Side-chain preferences in a minibinder designed against RuvC

The target was the crossover junction endodeoxyribonuclease RuvC of Sphingopyxis alaskensis, an enzyme that resolves Holliday junctions during DNA recombination. The site was a largely helical surface with a hydrophobic patch, bordered by loops, a short stretch of strand and several basic side chains.

Target sequence: MIILGLDPSLSCTGWGLIRVEGSRISHIANGQIKTDAKAALPDRLVHLDTALAAVIADHAPKCAAVEEVFVNDNPQSTLKLAHARGVVLLGCARGGLTVTQYAPRLVKKAIVGTGGAAKGQVQAMLGVLLPGTKVAGPDAADALAVAICHANHRRR

The starting binder was a helical miniprotein of 88 residues: NQAEQDTLEGQMFNLKTIYNALKDNPELFKKFARQFGGSTDPAAGFIRGMYKMLQADPDFRAMSPENKQKVIDLLQDLARKLAEKAAQ

Backbone model:
């Protein structure tokens, strides 16, 4: 079973693909989709949509796992995140993927046993669970963590 | 209680995935034991590291004694298997 994990962001969306077979997880691919901060918002969203569609087409995942977000104190950053998140959710749904969302605390808990874990601990545990994997950046690492979180919960 | 059953299954899955990552990789096992368990003895480090992570989880702490024991039994079994492979 192939799981696509996603960490949506207008500037840099992380994605990660893992294979799950019983209690074995393995890395397939990971990356980051960066958009041009100088481009108009609709063009940035088209770029994100197009790049995500290519990832889905290239790897044919069965499902997607996306990190939930909660409103923060900065309304403009919240709106930008919501735009990127909408594109990601729609792209997954149009791709025929079952989409599940996970709270950030649940993602951390699934990787390191506590929702309050330090960010360095999550990254360190990814090195254990997906050994020898070259991760494209911190957003890709976060996306892989979301995919592993789904592997932990999908047995339901 | 479905929430407790979900926690139990998740904890057991997490233990098994870490075991599967470590069982055929002695250098990774040593690294894990030092980094997460604070021990130069890899089997003791695995137990200490995994138990520390379990105790940090409020949902594990809230589990019934019976279900906690299932997770602890699995942890001890996997640690024994790792130690046996390291002694080959």
């Amino acid at each position: 079973m192939i799981i696509l994990g996603l960490d949506p962001s207008l500037s840099c969306t992380g994605w990660g693909l893992i294979r799950v077979e019983g209690s074995r997880i393995s890395h397939i691919a990971n990356g980051q989709i960066k958009t041009d901060a100088k481009a108009a918002l609709p063009d940035r969203l088209v770029h994100l949509d197009t790049a995500l569609a290519a990832v889905i087409a290239d790897h044919a995942p069965k499902c997607a796992a996306v990190e939930e977000v909660f409103v923060n104190d900065n309304p403009q950053s919240t709106l930008k995140l919501a735009h990127a998140r909408g594109v990601v959710l729609l792209g997954c749904a149009r791709g025929g993927l079952t989409v599940t969302q996970y709270a950030p605390r649940l993602v951390k808990k699934a990787i390191v046993g506590t929702g309050g874990a330090a960010k360095g601990q999550v990254q360190a545990m990814l090195g254990v669970l997906l050994p020898g994997t070259k991760v494209a950046g911190p957003d890709a690492a976060d996306a892989l963590a979301v995919a592993i979180c789904h592997a932990n919960h999908r047995r339901r | 209680n479905q929430a407790e059953q979900d926690t139990l299954e998740g904890q057991m899955f997490n233990l098994k995935t870490i075991y599967n990552a470590l069982k055929d990789n002695p250098e990774l096992f040593k690294k894990f034991a030092r980094q997460f368990g604070g021990s130069t003895d890899p089997a003791a480090g695995f137990i200490r590291g995994m138990y520390k992570m379990l105790q940090a989880d409020p949902d594990f702490r809230a589990m019934s004694p019976e279900n906690k024991q299932k997770v602890i039994d699995l942890l001890q079994d996997l640690a024994r298997k790792l130690a046996e492979k390291a002694a080959q």

All structures and outcomes were computed, not measured, and reflect a predictive model's assessment of the interface. In the starting complex, binder helix 1 ran from target R156 and N152 towards target S23 and R24. Helices 2 and 3 covered target V112, M125 and V128, while the following loop and helix 4 lay beside target K109. Each round applied one or two substitutions to the parent sequence, meaning the best design up to that point, and was judged against it.

Round 1 made the substitution D59Q in helix 4, where the aspartate lay against target K109 and formed a salt bridge with it. By the model, the variant was far less likely to bind. No reliable placement of the binder was obtained, so the contacts of the glutamine could not be assessed. Glutamine is polar but neutral, which suggested that the negative charge facing the lysine mattered. The parent sequence was retained.

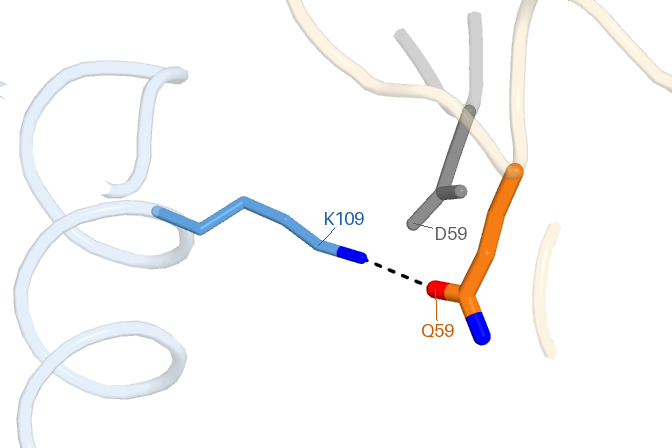
Binder D59Q beside target K109, with the old side chain in gray, the new one in orange and the target in blue. Only one of the repeated predictions is pictured each time, with dashes for its possible hydrogen bonds; some don't hold up in repeat predictions, and the text doesn't count them.

Round 2 introduced N14L in helix 1, replacing an asparagine that hydrogen-bonded to the backbone of target A110. The substitution was predicted to stabilize the complex. The leucine rested against target I111, and binder T7 gained a hydrogen bond to target K109, although binder D57 lost its packing against that lysine. A nonpolar side chain probably suited this hydrophobic surface better than an amide, which is costly to remove from water. N14L was carried forward.

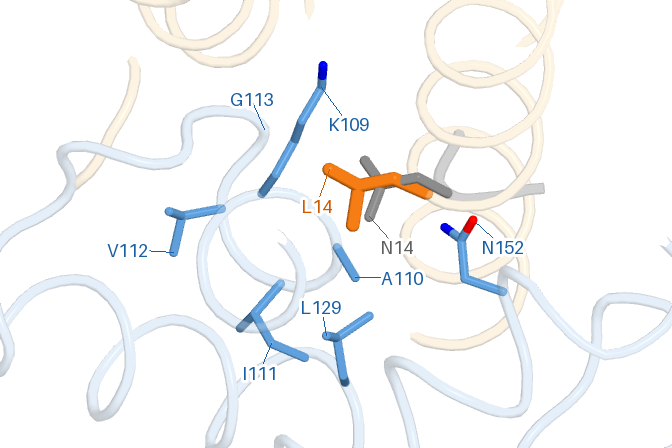
Binder N14L with target A110, I111, V112 and L129.

In round 3, L22I altered a helix 1 leucine that only grazed target V128. The variant was expected to be a weaker binder and was set aside. Isoleucine made the same marginal contact, while the salt bridge from binder E9 to target R156 disappeared. The local contacts did not explain the result, though a β-branched side chain may have been less well accommodated in the helix.

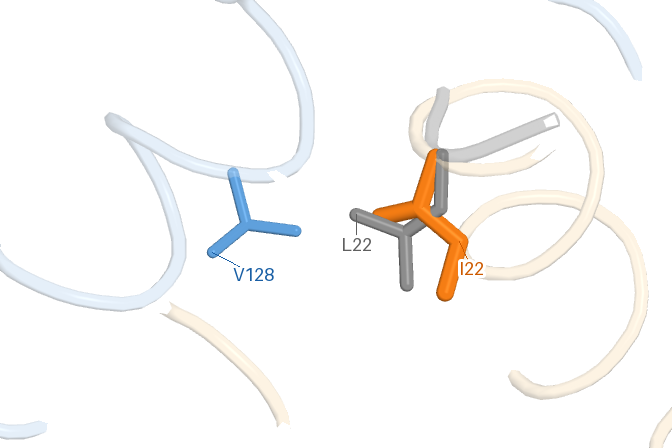
Binder L22I beside target V128.

Round 4 tested T17V at a helix 1 threonine that leaned on target S23. Predicted binding was essentially unchanged, and the parent sequence kept its threonine. Valine touched target I25 as well as S23, and binder N20 came against target R24. Because the two side chains have nearly the same shape, the threonine hydroxyl appeared to be dispensable.

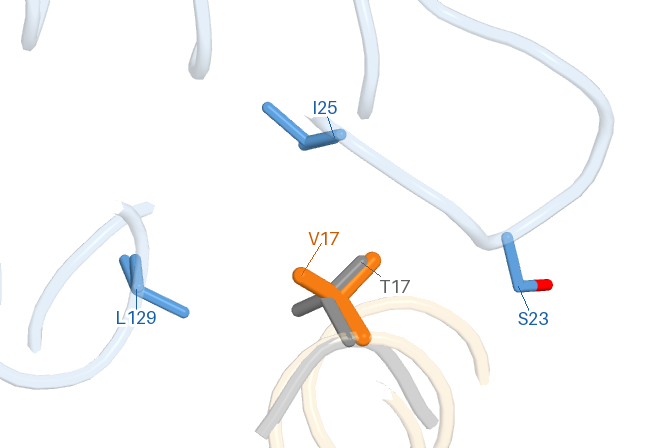
Binder T17V with target S23, I25 and L129.

Round 5 combined L14Y with A56N. The leucine had contacted target I111, and the alanine, in helix 3, had contacted target T114. Together the substitutions were predicted to destabilize the complex, and neither was kept. Tyrosine spread across target A110, I111, V112 and G113 and hydrogen-bonded to the I111 backbone, whereas asparagine scarcely reached T114. Binder I18 gained contact with target L129, but binder T7 lost its hydrogen bond to target K109, and binder F36 and M53 parted from target A124 and V112, respectively. The bulky ring may have displaced nearby packing, although its effect could not be separated from that of A56N.

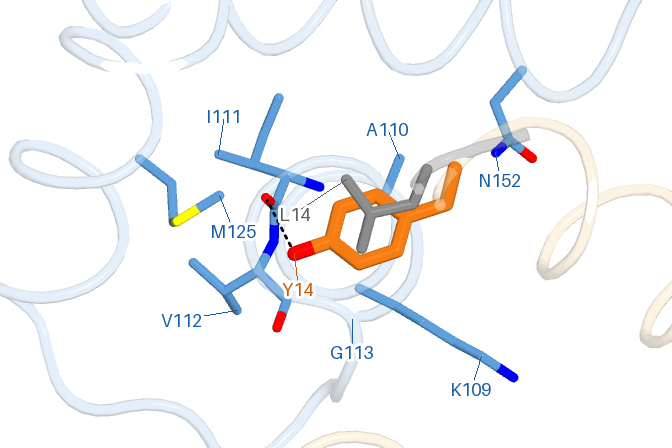
Binder L14Y with target A110, I111, V112 and G113.

Round 6 returned to the threonine beside target S23 with T17Q. This variant was expected to be a much weaker binder, so the parent sequence stood. Glutamine hydrogen-bonded to the backbone of target S23 and touched target I25, but binder K16 lost contact with S23 and binder E9 lost its salt bridge to target R156. Given that valine had been tolerated, the likely difficulty was fitting a longer side chain where the helix passed close to the target.

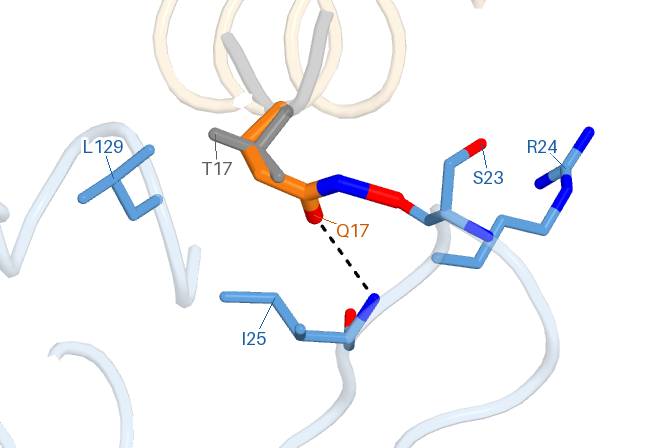
Binder T17Q with target S23, R24 and I25.

Round 7 paired D6S with L14M, both in helix 1. The aspartate had made a backbone hydrogen bond with target R156, and the leucine had sat against target I111. The model rated the variant far less likely to bind, and it was dropped. Serine hydrogen-bonded to R156, and methionine lay against target V112 and G113 instead of I111. Binder F13 and N20 gained contacts with target R155 and R24, respectively. Either the loss of a negative charge near the arginine or a poorer fit of the flexible methionine could have been responsible.

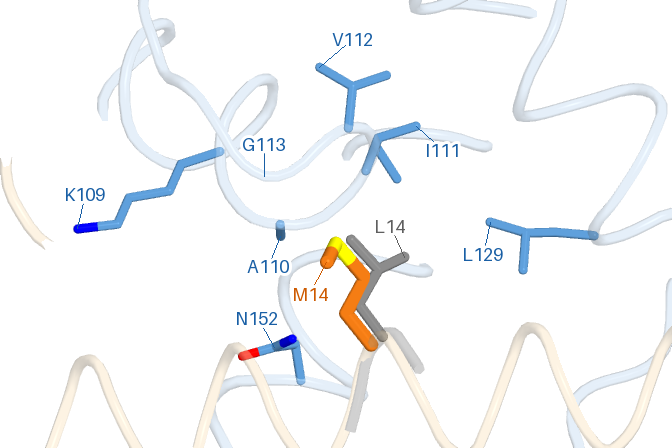
Binder L14M with target I111, V112 and G113.

In round 8, M53F replaced a helix 3 methionine that contacted target V112 and M125. A stronger binder was expected, and this variant became the parent sequence. Phenylalanine engaged the same target residues. Elsewhere, binder N20 gained a hydrogen bond to target S23, and binder D59 no longer packed closely against target K109. With its partners unchanged, the rigid ring plausibly covered the hydrophobic surface better than the flexible methionine had.

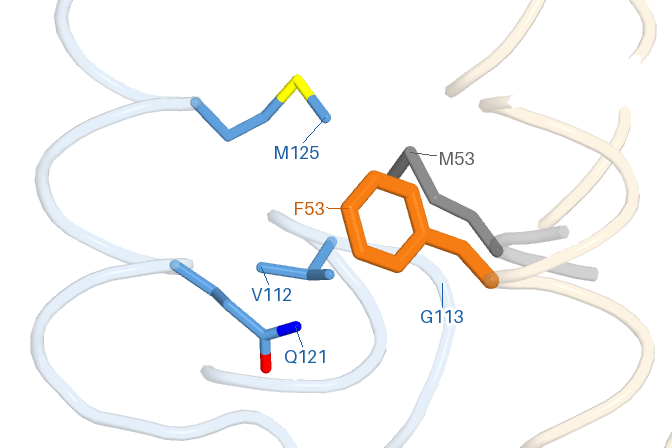
Binder M53F with target V112, Q121 and M125.

Round 9 introduced I18L and N20H in helix 1. The isoleucine had touched target M125, while the asparagine had hydrogen-bonded to target S23, including its backbone, and rested against target R24. The pair was predicted to stabilize the complex, and both substitutions were carried forward. Leucine reached target M125, V128 and L129, and histidine stayed against S23 and R24 without the hydrogen bonds. Binder A21 also met target L129 and P131, and binder D6 formed a salt bridge with target R156. Broader hydrophobic packing was a reasonable explanation, but neither substitution was tested alone.

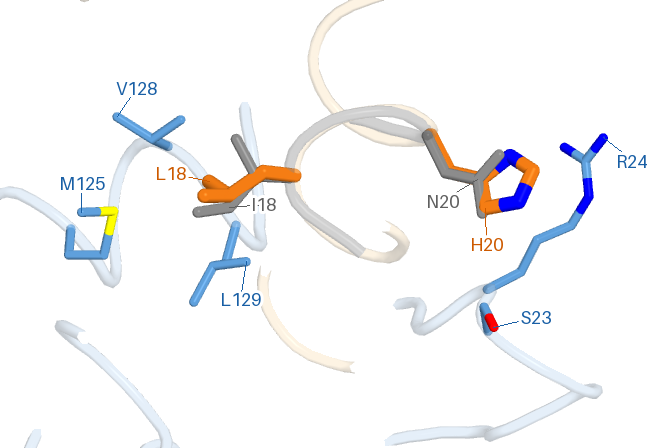
Binder I18L and N20H with target S23, R24, M125, V128 and L129.

Round 10 combined M50W with D59Q. The methionine, in helix 3, had only brushed target V112 and M125, and the aspartate had formed salt bridges with target R105 and K109. The prediction was for a much weaker binder, and the variant was discarded. Tryptophan made fuller contact with V112 and M125, while glutamine held only a hydrogen bond to K109. Binder Q11 and L14 gained contacts with target G113 and A110, respectively, but binder D6 lost its packing and salt bridge with target R156, and binder T7 its packing against K109. In light of round 1, removal of the charge was the probable cause, which left the tryptophan's own effect unresolved.

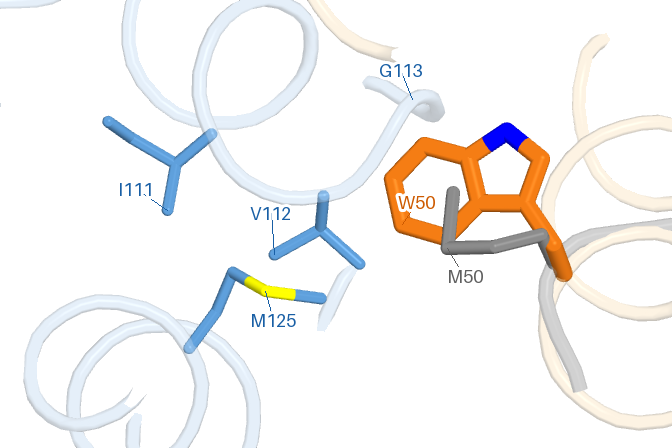
Binder M50W with target I111, V112 and M125.

Round 11 shortened the threonine next to target S23 through T17S. By the model, the variant was about as likely to bind as the parent sequence, which was retained. Serine hydrogen-bonded to the S23 backbone, and binder F13 reached target I25. Binder D6, however, lost its backbone hydrogen bond and salt bridge with target R156, and binder F53 lost contact with target Q121. Taken with the valine and glutamine variants, this suggested that small size mattered more than polarity at position 17.

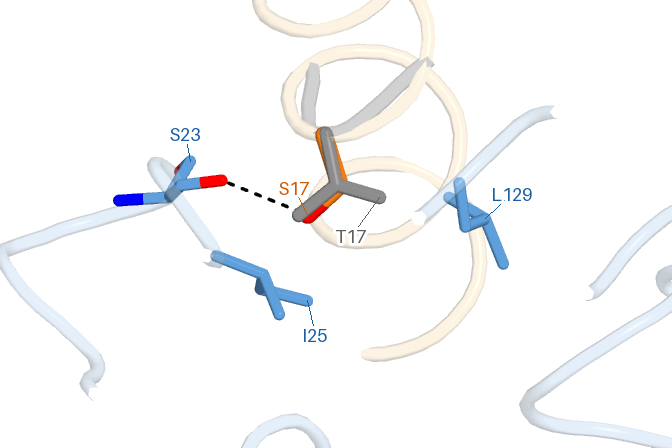
Binder T17S with target S23, I25 and L129.

In round 12, F53L replaced the ring that lay against target V112, Q121 and M125. The predicted stability of the complex hardly moved, and phenylalanine was kept. Leucine touched only V112. Binder D6 again lost its polar links to target R156, and binder A21 drew away from target P131. An aromatic ring was therefore apparently unnecessary in this background. Leucine and phenylalanine are both less flexible than methionine, which may have counted for more than the extent of contact.

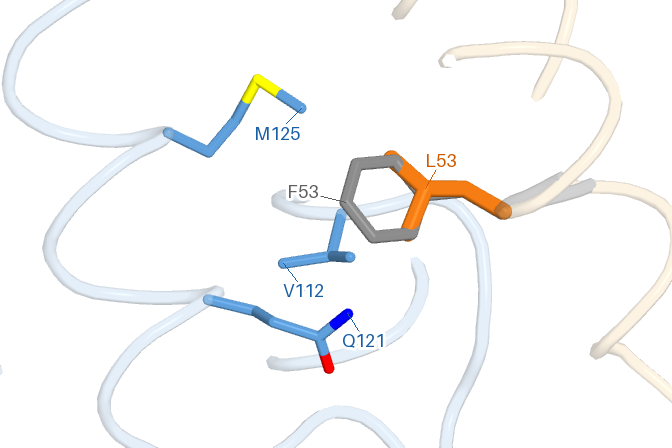
Binder F53L with target V112, Q121 and M125.

Round 13 made F36L in helix 2, where phenylalanine contacted target A124. The variant was expected to be neither a stronger nor a weaker binder and was not adopted. Leucine made no persistent contact with the target. Binder Q11 gained a hydrogen bond to the backbone of target G113, binder N25 met target P131, and binder D6 lost its salt bridge to target R156. The contact with A124 thus seemed minor, or readily offset elsewhere.

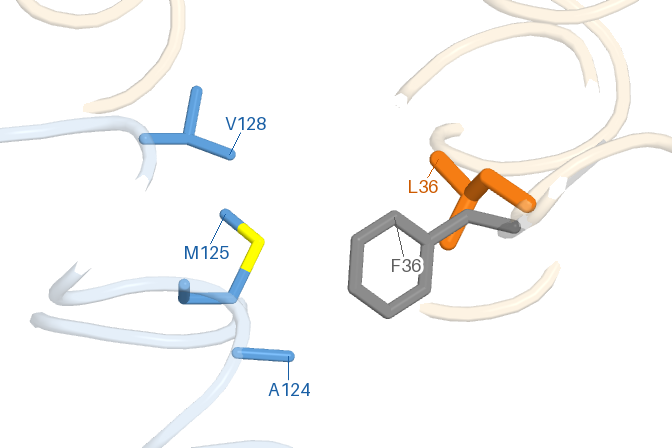
Binder F36L with target A124, M125 and V128.

Round 14 reversed a charge in helix 1 with K16E, at a lysine that lay against target S23. The model found binding about equally likely, and the parent sequence remained as it was. Glutamate kept the contact with S23, while binder D6 lost its backbone hydrogen bond with target R156 and binder F53 its contact with target Q121. Neither residue at position 16 formed a salt bridge with the target, which probably explained the indifference to charge.

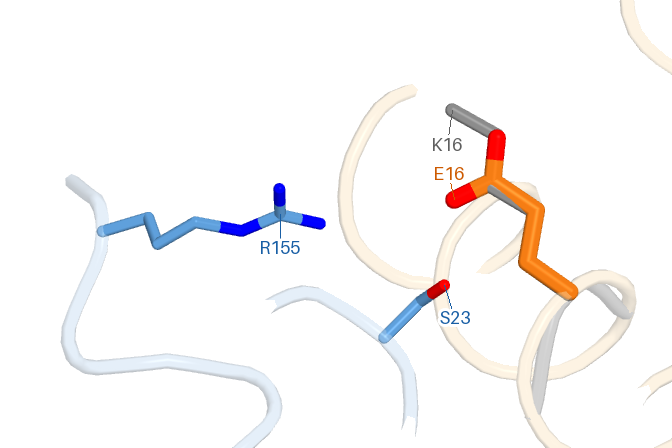
Binder K16E with target S23 and R155.

In round 15, E9M replaced a helix 1 glutamate that formed a salt bridge with target R156. The substitution was predicted to leave the complex about as stable as before and was not carried forward. Methionine lay along the same arginine, with no changes in contacts elsewhere. Nonpolar packing may have compensated for the ion pair, or the ion pair may have contributed little.

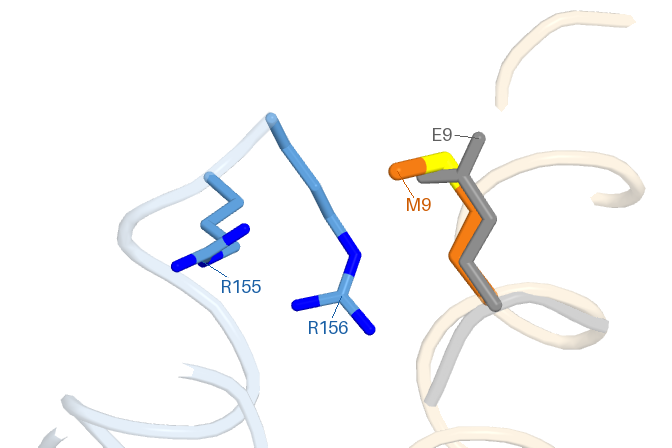
Binder E9M with target R155 and R156.

Round 16 joined F13Q to D59E. The phenylalanine, in helix 1, had nestled against target S23, A151 and N152, and the aspartate had paired with target R105 and K109. The substitutions were predicted to destabilize the complex severely, and both were rejected. The model could not position the binder with confidence, so no new contacts could be assigned. Loss of aromatic packing, a carboxylate displaced by the longer glutamate, or both might have accounted for the result.

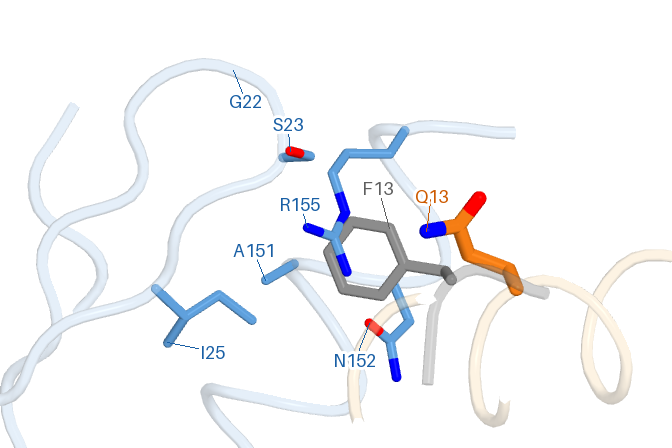
Binder F13Q with target S23, I25, A151 and N152.

The best design overall was that of round 9, which carried N14L, I18L, N20H and M53F. It was expected to be a far stronger binder than the starting design, and its interface was predicted with confidence.

Final sequence: NQAEQDTLEGQMFLLKTLYHALKDNPELFKKFARQFGGSTDPAAGFIRGMYKFLQADPDFRAMSPENKQKVIDLLQDLARKLAEKAAQ

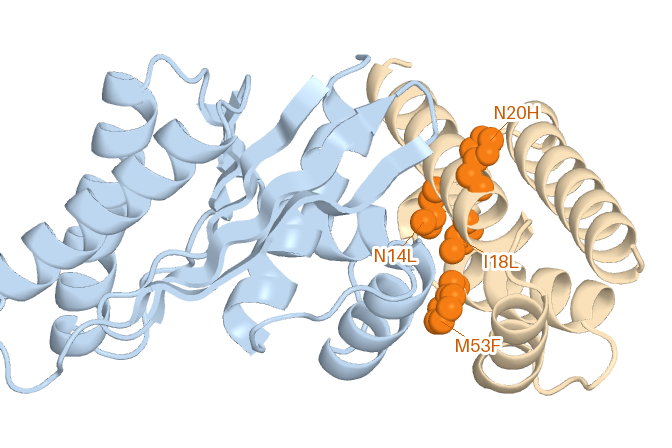
The whole final complex, with the target in pale blue, the binder in pale orange and the side chains from N14L, I18L, N20H and M53F as orange spheres.

Taken together, the predictions favored a hydrophobic center in which binder L14, L18, A21, L28, F32 and F53 covered target I111, V112, M125, V128, L129 and P131. Leucine was preferred at binder position 14, and position 53 suited phenylalanine, with leucine doing about as well. Binder L18 and H20 were favored as a pair. At the edge, binder D57 and D59 faced target K109, with D59 also reaching target R105, and the case for keeping aspartate at position 59 was particularly clear. Binder position 17 called for a small side chain such as threonine, valine or serine, whereas positions 9, 16 and 36 tolerated the substitutions tried.

The predictions argued against glutamine at binder position 17 or 59 and isoleucine at position 22. They also favored keeping binder F13 and avoiding tyrosine or methionine at position 14, although that evidence came only from paired substitutions, in which D59E, A56N or D6S may have borne some or all of the cost. Added contacts alone were a poor guide, and the favored design combined well-fitted nonpolar side chains with negative charge opposite target R105 and K109.